Client: Which surface of the target does this binder cover?

Consultant: A patch of strands and adjoining loops on elongation factor 1-beta from Candidatus Marsarchaeota, where hydrophobic side chains lie beside polar and charged ones.

Client: Here is the target sequence: MAKGKVVVVAKIYPKDINTDRNMILQLLSLKLNGIAEIKKVEEEPIAFGLVALKLHMVLPEDTEGGTDVIENAASSIELISNVEITHVYRL

And here is the starting design, an 88-residue helical minibinder: SEGMPPEERERRLRETSIREARALQKLYRNMLKAGSDPETVESLLADAAEFLALSRRAGSYEELVRIYDEAGERFERKLREYKERLAQ

Backbone model:
């Protein structure tokens, strides 16, 4: 196949324990529309009630900038304090 | 009430506290690499290291609860200060 896909796994950290994680997911889904598809959403408790979203996203392997498109989308959302790319692997 | 044996409550809280302290250390190290406000983030990282050390050494469930509650209050206070700085 000439068109390959990659899975990017990222942890999305809310700005505090009161931040609406569903709102983060909605905003990120809008920002990534046409760029990456969110295939799986998990919640990972971090500390003191802070819960990160662990997202499994699929995008073309030839996406310009690679994972930067995900990091840039997340950086535009003020509800997010940090983004950590944990895994990148080819389908 | 809970019904969990006293030793099991202590073990679980210690395990949770250690896991959470390590997760905070990882988060703050990543934020430092990203160039985030290093004064605040270094202070948070130091708090996480102390939280870890106290949790490992605590001799009772009651002591673990106190350590956890104090660490949590400090975490929330400093995190709020950090976000307020970013909004400026």
């Amino acid at each position: 196949m000439a068109k390959g896909k990659v899975v990017v796994v990222a942890k999305i950290y809310p700005k505090d324990i009161n931040t609406d994680r569903n709102m983060i997911l909605q905003l990120l889904s809008l920002k990534l529309n046409g760029i990456a598809e969110i295939k799986k959403v998990e919640e990972e408790p971090i500390a003191f009630g802070l819960v990160a979203l662990k997202l499994h996203m699929v995008l073309p392997e030839d996406t310009e900038g690679g994972t930067d498109v995900i990091e840039n989308a997340a950086s535009s959302i003020e509800l997010i304090s940090n983004v950590e790319i944990t895994h990148v692997y080819r389908l | 009430s809970e019904g969990m044996p006293p030793e099991e409550r202590e073990r679980r809280l210690r395990e949770t506290s250690i896991r959470e302290a390590r997760a905070l250390q990882k988060l703050y190290r990543n934020m430092l690499k990203a160039g985030s406000d290093p004064e605040t983030v270094e202070s948070l990282l130091a708090d996480a290291a102390e939280f870890l050390a106290l949790s490992r050494r605590a001799g009772s469930y009651e002591e673990l609860v106190r350590i956890y509650d104090e660490a949590g209050e400090r975490f929330e206070r400093k995190l709020r200060e950090y976000k307020e700085r970013l909004a400026q």

What are the variants judged on?

Consultant: Every structure is predicted, and every outcome is computed from the modelled interface rather than measured. Initially, binder helix 1 lies across target Y13, I46, A47, F48 and N82, while binder F51, Y68, A71 and F75 gather around target F48. Each variant is made from the best design so far, the parent sequence, and compared with it.

Client: What happens with Y28L? That helix 1 tyrosine has no consistent contact with the target.

Consultant: It comes out ahead in the prediction and becomes the parent sequence. The leucine has no consistent contact either, but the binder shifts. Its L24 gains target I46 and L50, and its K26 reaches target Y13, while its L27 leaves target Y13 and N82. The benefit is presumably indirect, through how helix 1 sits.

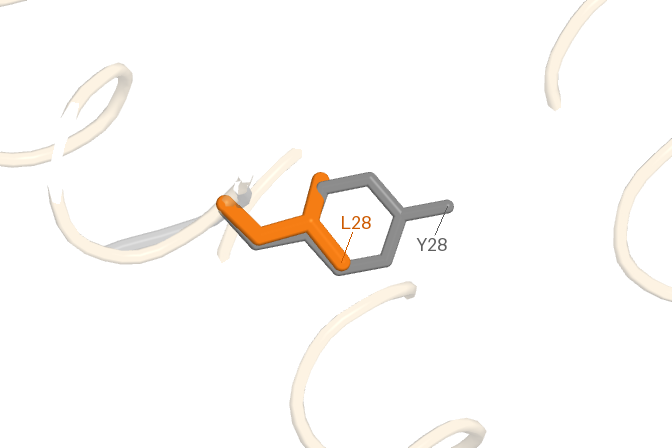
Y28L, with the old binder laid onto the new pose, the old side chain gray and the new orange; target residues, blue in other close-ups, are too distant to appear. In every panel, a dashed line is a polar contact in that particular model; the text goes by what most predictions agree on, which may be fewer bonds.

Client: And Y68I, where the helix 3 tyrosine rests against target F48?

Consultant: That is predicted to destabilize the complex, so Y68 stays. Isoleucine only grazes target F48. Binder A23 also loses target I46, and binder Y82 loses a hydrogen bond to target D16. The shorter, branched side chain probably lacks the ring's reach.

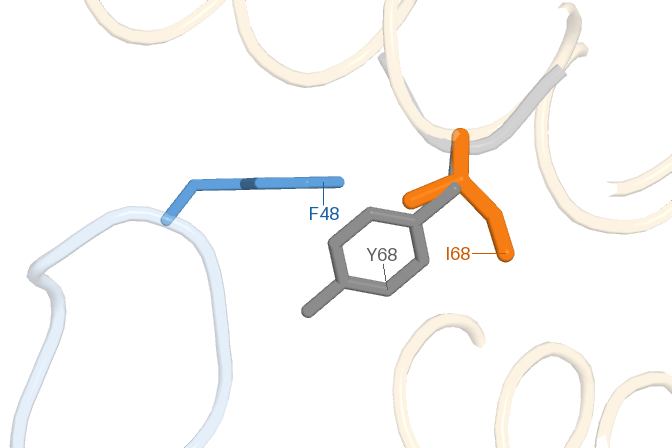
Y68I beside target F48.

Client: What about E20L with A23S? In helix 1, E20 lies against target A47 and A23 against target I46.

Consultant: This variant is far less likely to bind, by the model, and is dropped. It cannot be placed reliably on the target, so there are no new contacts to interpret. Removing a charge or making a small hydrophobic contact polar could each matter, but their effects cannot be separated here.

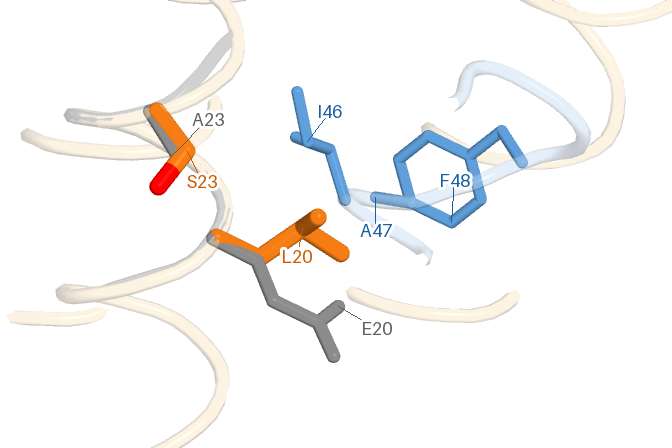
E20L and A23S laid onto the earlier design's pose, with target I46, A47 and F48.

Client: Binder F51, in helix 2, touches target F48. How does F51V fare?

Consultant: It is predicted to be severely damaging, and F51 is kept. The binder's position becomes uncertain. Valine is hydrophobic but much smaller, so it may leave a gap beside target F48 or loosen the binder's own helical packing.

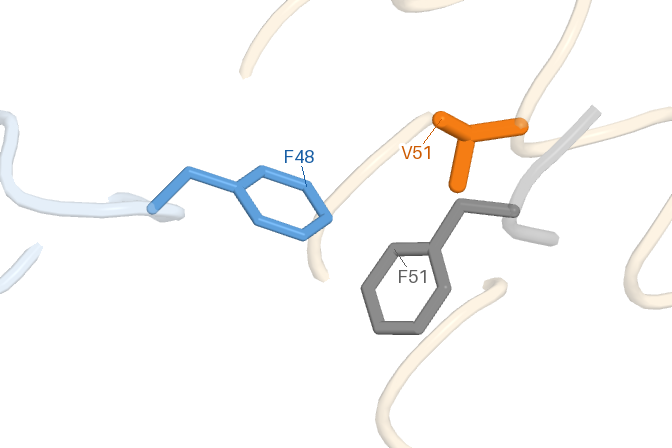
F51V with target F48.

Client: What does S36P do? In the parent sequence, this loop serine touches target D16 and hydrogen-bonds to the backbone of target K15.

Consultant: It comes out behind in the prediction and is discarded. Proline makes no lasting target contact, and the binder moves. Its L24 loses target I46 and L50, and its K26 leaves target Y13 and nears the like-charged target K11. In exchange, binder L27 meets target Y13, and binder E20 hydrogen-bonds to the backbone of target F48. Proline's restricted backbone may reshape the loop.

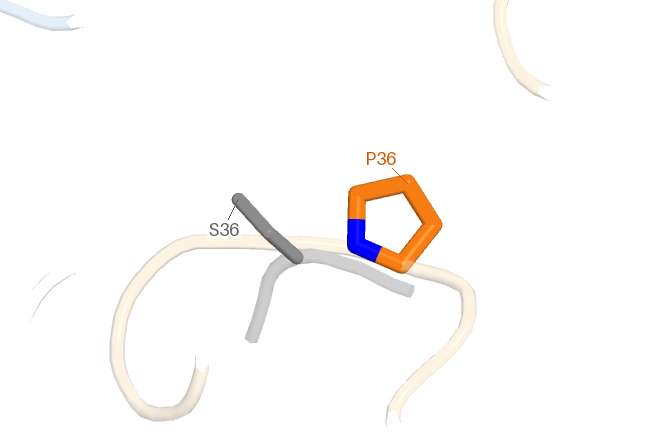
S36P, with the old binder laid onto the new pose and no target residue near enough to draw.

Client: Binder N30, in helix 1, contacts target Y13 and N82 and hydrogen-bonds to the latter. What about N30F?

Consultant: The change is predicted to stabilize the complex and joins the parent sequence. Phenylalanine keeps both neighbours without the hydrogen bond. Binder L27 regains target Y13, binder A23 loses target I46, and binder S36 switches its hydrogen bond from target K15 to D16. A broad ring against the target's tyrosine plausibly outweighs the lost polar contact.

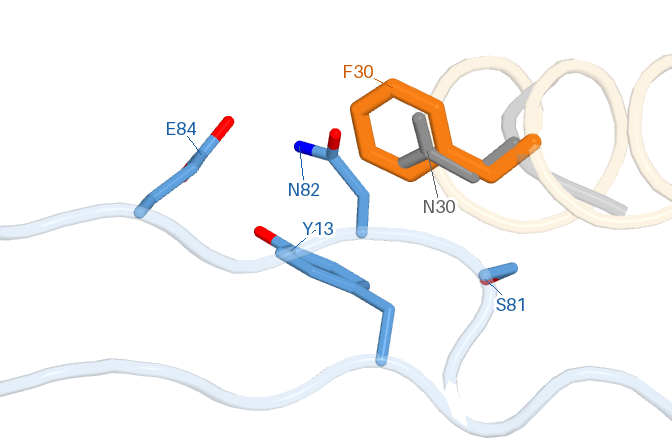
N30F among target Y13, S81, N82 and E84.

Client: Returning to binder Y68, which still leans on target F48, how does Y68V do?

Consultant: By the model it is less likely to bind, so tyrosine remains. Valine hardly reaches target F48. As with isoleucine, hydrophobic character seems insufficient without the size of the ring.

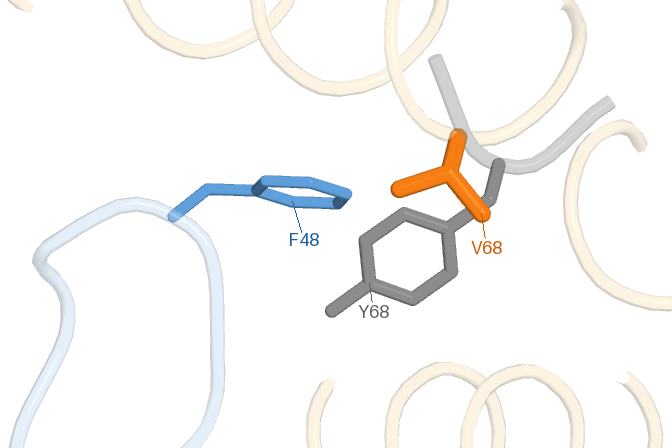
Y68V beside target F48.

Client: What of L79V with L86Q, both in helix 3? L79 touches target I17 and L50, and L86 touches target N18.

Consultant: Together they are predicted to be advantageous, and both are carried forward. V79 keeps target I17 but loses L50, while Q86 only brushes target N18. These reduced contacts do not explain the gain, and neither change can be credited alone.

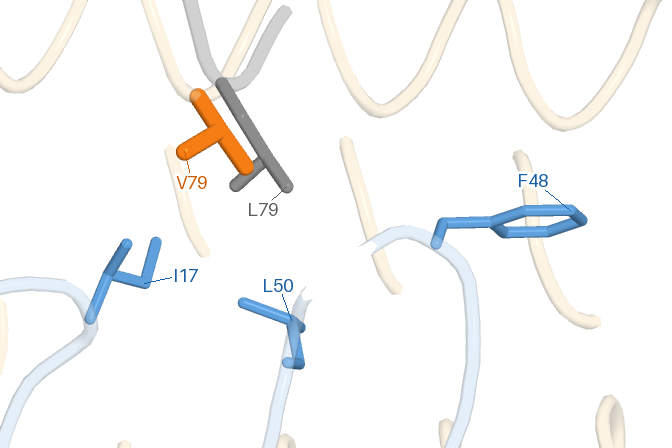
L79V with target I17, F48 and L50.

Client: Binder M31, in helix 1, lies along target P14, K15, D16 and I17. What follows from M31D?

Consultant: It is predicted to destabilize the complex greatly, so methionine stays. The binder shifts, leaving the aspartate near the likewise negative target E84. Binder L24 and L27 lose target I46, and L27 also loses target L50. New hydrogen bonds from binder E20 and Y68 to the backbone of target F48 do not compensate. Lost packing and charge repulsion probably both contribute.

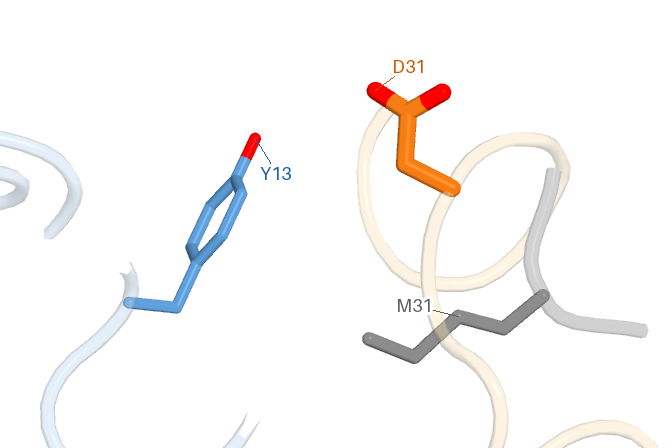
M31D with target Y13, the old binder laid onto the new pose.

Client: And E20Q, where the helix 1 glutamate meets target A47?

Consultant: It is predicted to be tolerated, without a gain, so the parent sequence stands. Glutamine touches target A47 too, suggesting that this contact does not need a charge.

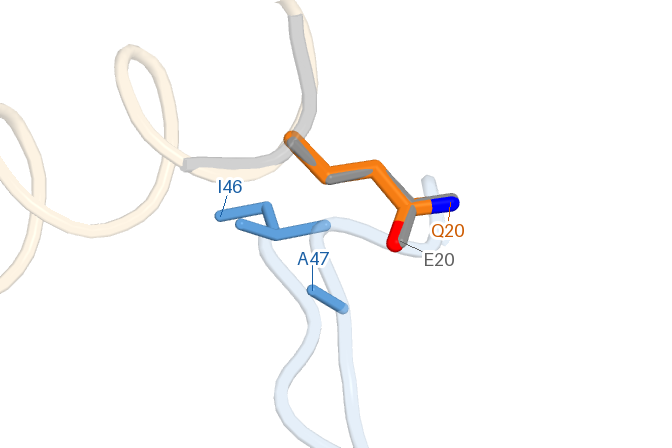
E20Q beside target I46 and A47.

Client: The binder's loop residue S36 now hydrogen-bonds to target D16. What happens with S36G?

Consultant: It comes out about level in the prediction and is not adopted. Glycine only skims target K15 and D16, so the serine's hydrogen bond appears dispensable.

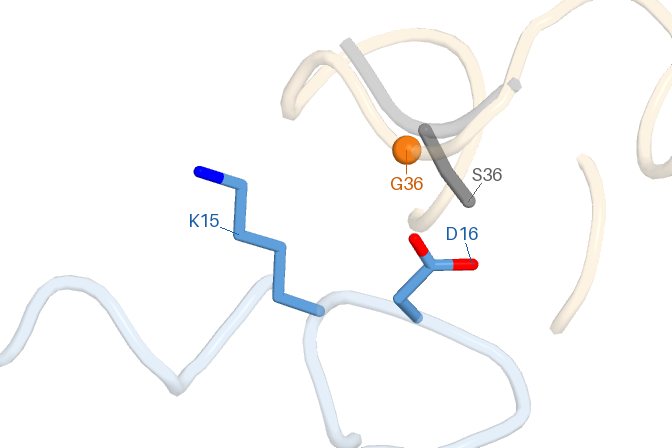
S36G near target K15 and D16.

Client: How about E76Q? That helix 3 glutamate makes only glancing contact with target F48.

Consultant: The variant is about as likely to bind, by the model, and E76 stays. Glutamine lightly brushes target F48 and G49. The position is probably too peripheral for its charge to matter much.

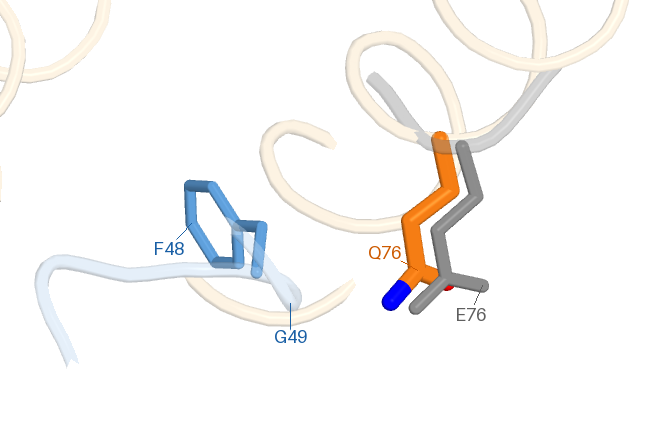
E76Q near target F48 and G49.

Client: Further along helix 3, Q86 scarcely reaches target N18. What does Q86T give?

Consultant: The prediction is essentially unchanged, and the parent sequence keeps Q86. Threonine forms a hydrogen bond to target N18, but such a bond may gain little over those both groups could make with water.

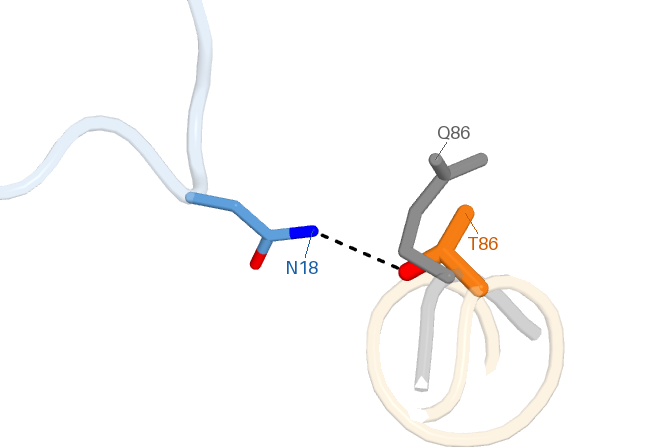
Q86T with target N18.

Client: Suppose S36G comes with Y82R. Both old binder residues hydrogen-bond to target D16, and Y82, in helix 3, also rests against target D16, I17 and N18.

Consultant: The pair is predicted to be tolerated but no better, and neither is kept. Glycine again skims target K15 and D16, while arginine forms a salt bridge with D16. The backbone of binder D37 hydrogen-bonds to target D16, binder L44 meets target I17, and binder Q86 hydrogen-bonds to target N18. These gains may simply offset the lost tyrosine packing.

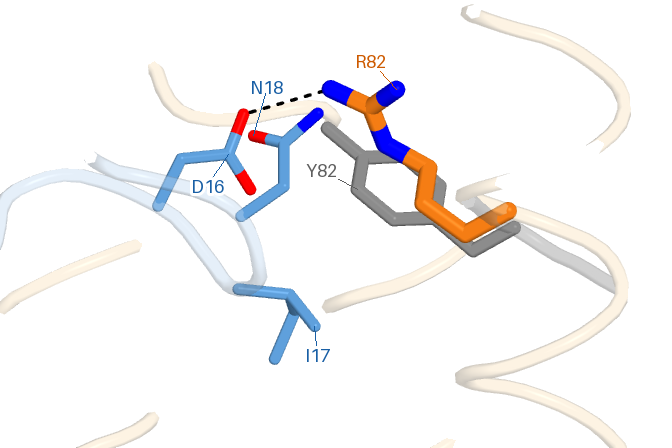
Y82R with target D16, I17 and N18.

Client: Binder L27, in helix 1, now touches target Y13, P14, I46 and L50. How does L27T fare?

Consultant: This variant comes out ahead in the prediction and becomes the parent sequence. Threonine retains target Y13, I46 and L50 but gives up P14. A smaller side chain may fit more comfortably here, though the contacts alone do not establish why.

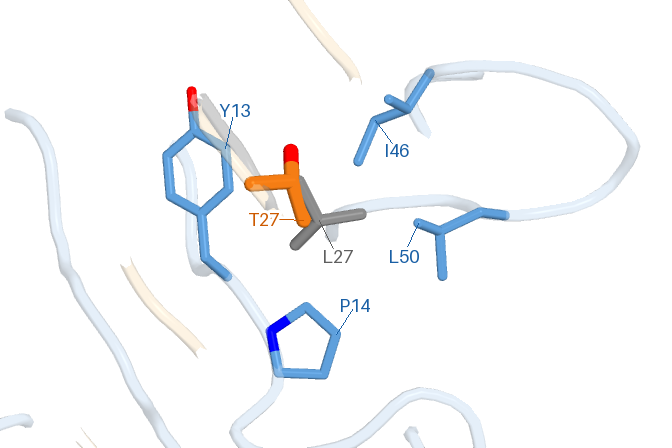
L27T among target Y13, P14, I46 and L50.

Client: With T27 in place and binder E20 still against target A47, what does E20Q do?

Consultant: Again it is predicted to be neutral, and E20 remains. Glutamine preserves the contact with target A47, which supports the inference that the charge is optional.

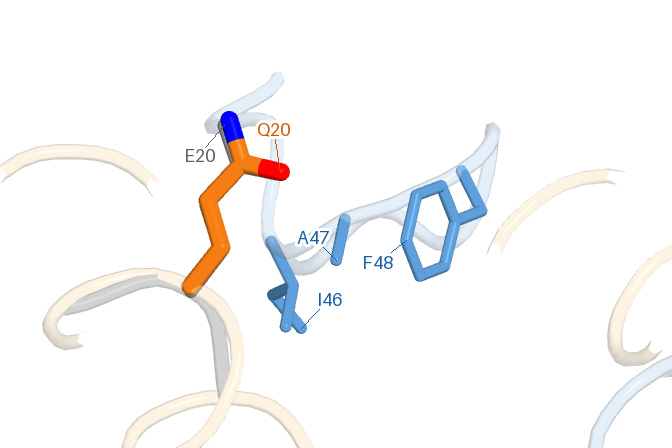
E20Q with target I46, A47 and F48.

Client: And S36A, at the loop serine that hydrogen-bonds to target D16?

Consultant: It lands neither ahead nor behind in the prediction, so serine stays. Alanine makes only faint contact with target K15 and D16. Since glycine is also tolerated, proline's penalty more likely reflects backbone constraint than a missing hydroxyl.

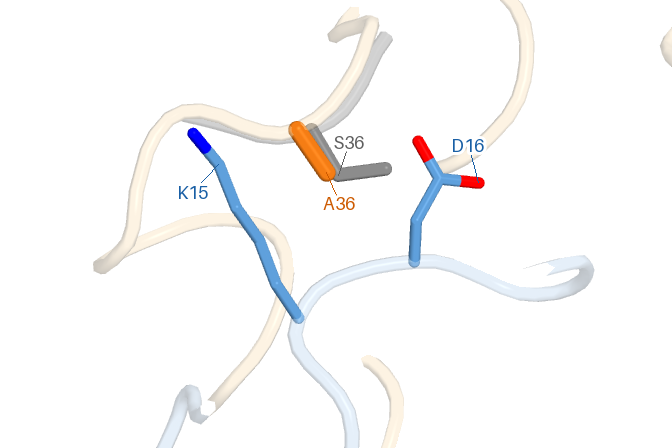
S36A near target K15 and D16.

Client: Which design is best overall?

Consultant: The one carrying L27T, Y28L, N30F, L79V and L86Q. It comes out far ahead of the start in the prediction, with a confidently modelled interface. Its sequence is: SEGMPPEERERRLRETSIREARALQKTLRFMLKAGSDPETVESLLADAAEFLALSRRAGSYEELVRIYDEAGERFERKVREYKERQAQ

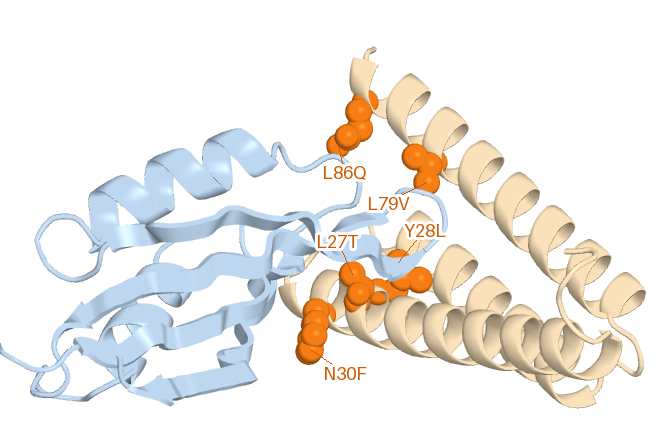
The whole final complex, with the target pale blue, the binder pale orange and side chains that differ from the start as orange spheres.

Client: So what does this target want from a binder?

Consultant: The predictions favor an aromatic pocket around target F48, formed by binder F51, Y68 and F75 with L24 and A71. Along helix 1, they favor compact T27 against target Y13, I46 and L50, aromatic F30 against target Y13 and N82, and long, uncharged M31 along target P14 to I17. Leucine is preferred to tyrosine at binder position 28, apparently for its effect on the pose.

Around that core, binder K26 forms a salt bridge with target E84, while binder V79, Y82 and K83 cover the target loop from D16 to N18. Binder V79 and Q86 are supported only as a pair. There is latitude at binder positions 20, 36, 76 and 86, where removing a charge or adding or losing a hydrogen bond can leave the prediction much the same.

The predictions argue against smaller branched side chains at binder positions 51 and 68, aspartate at 31, proline at 36, and E20L combined with A23S.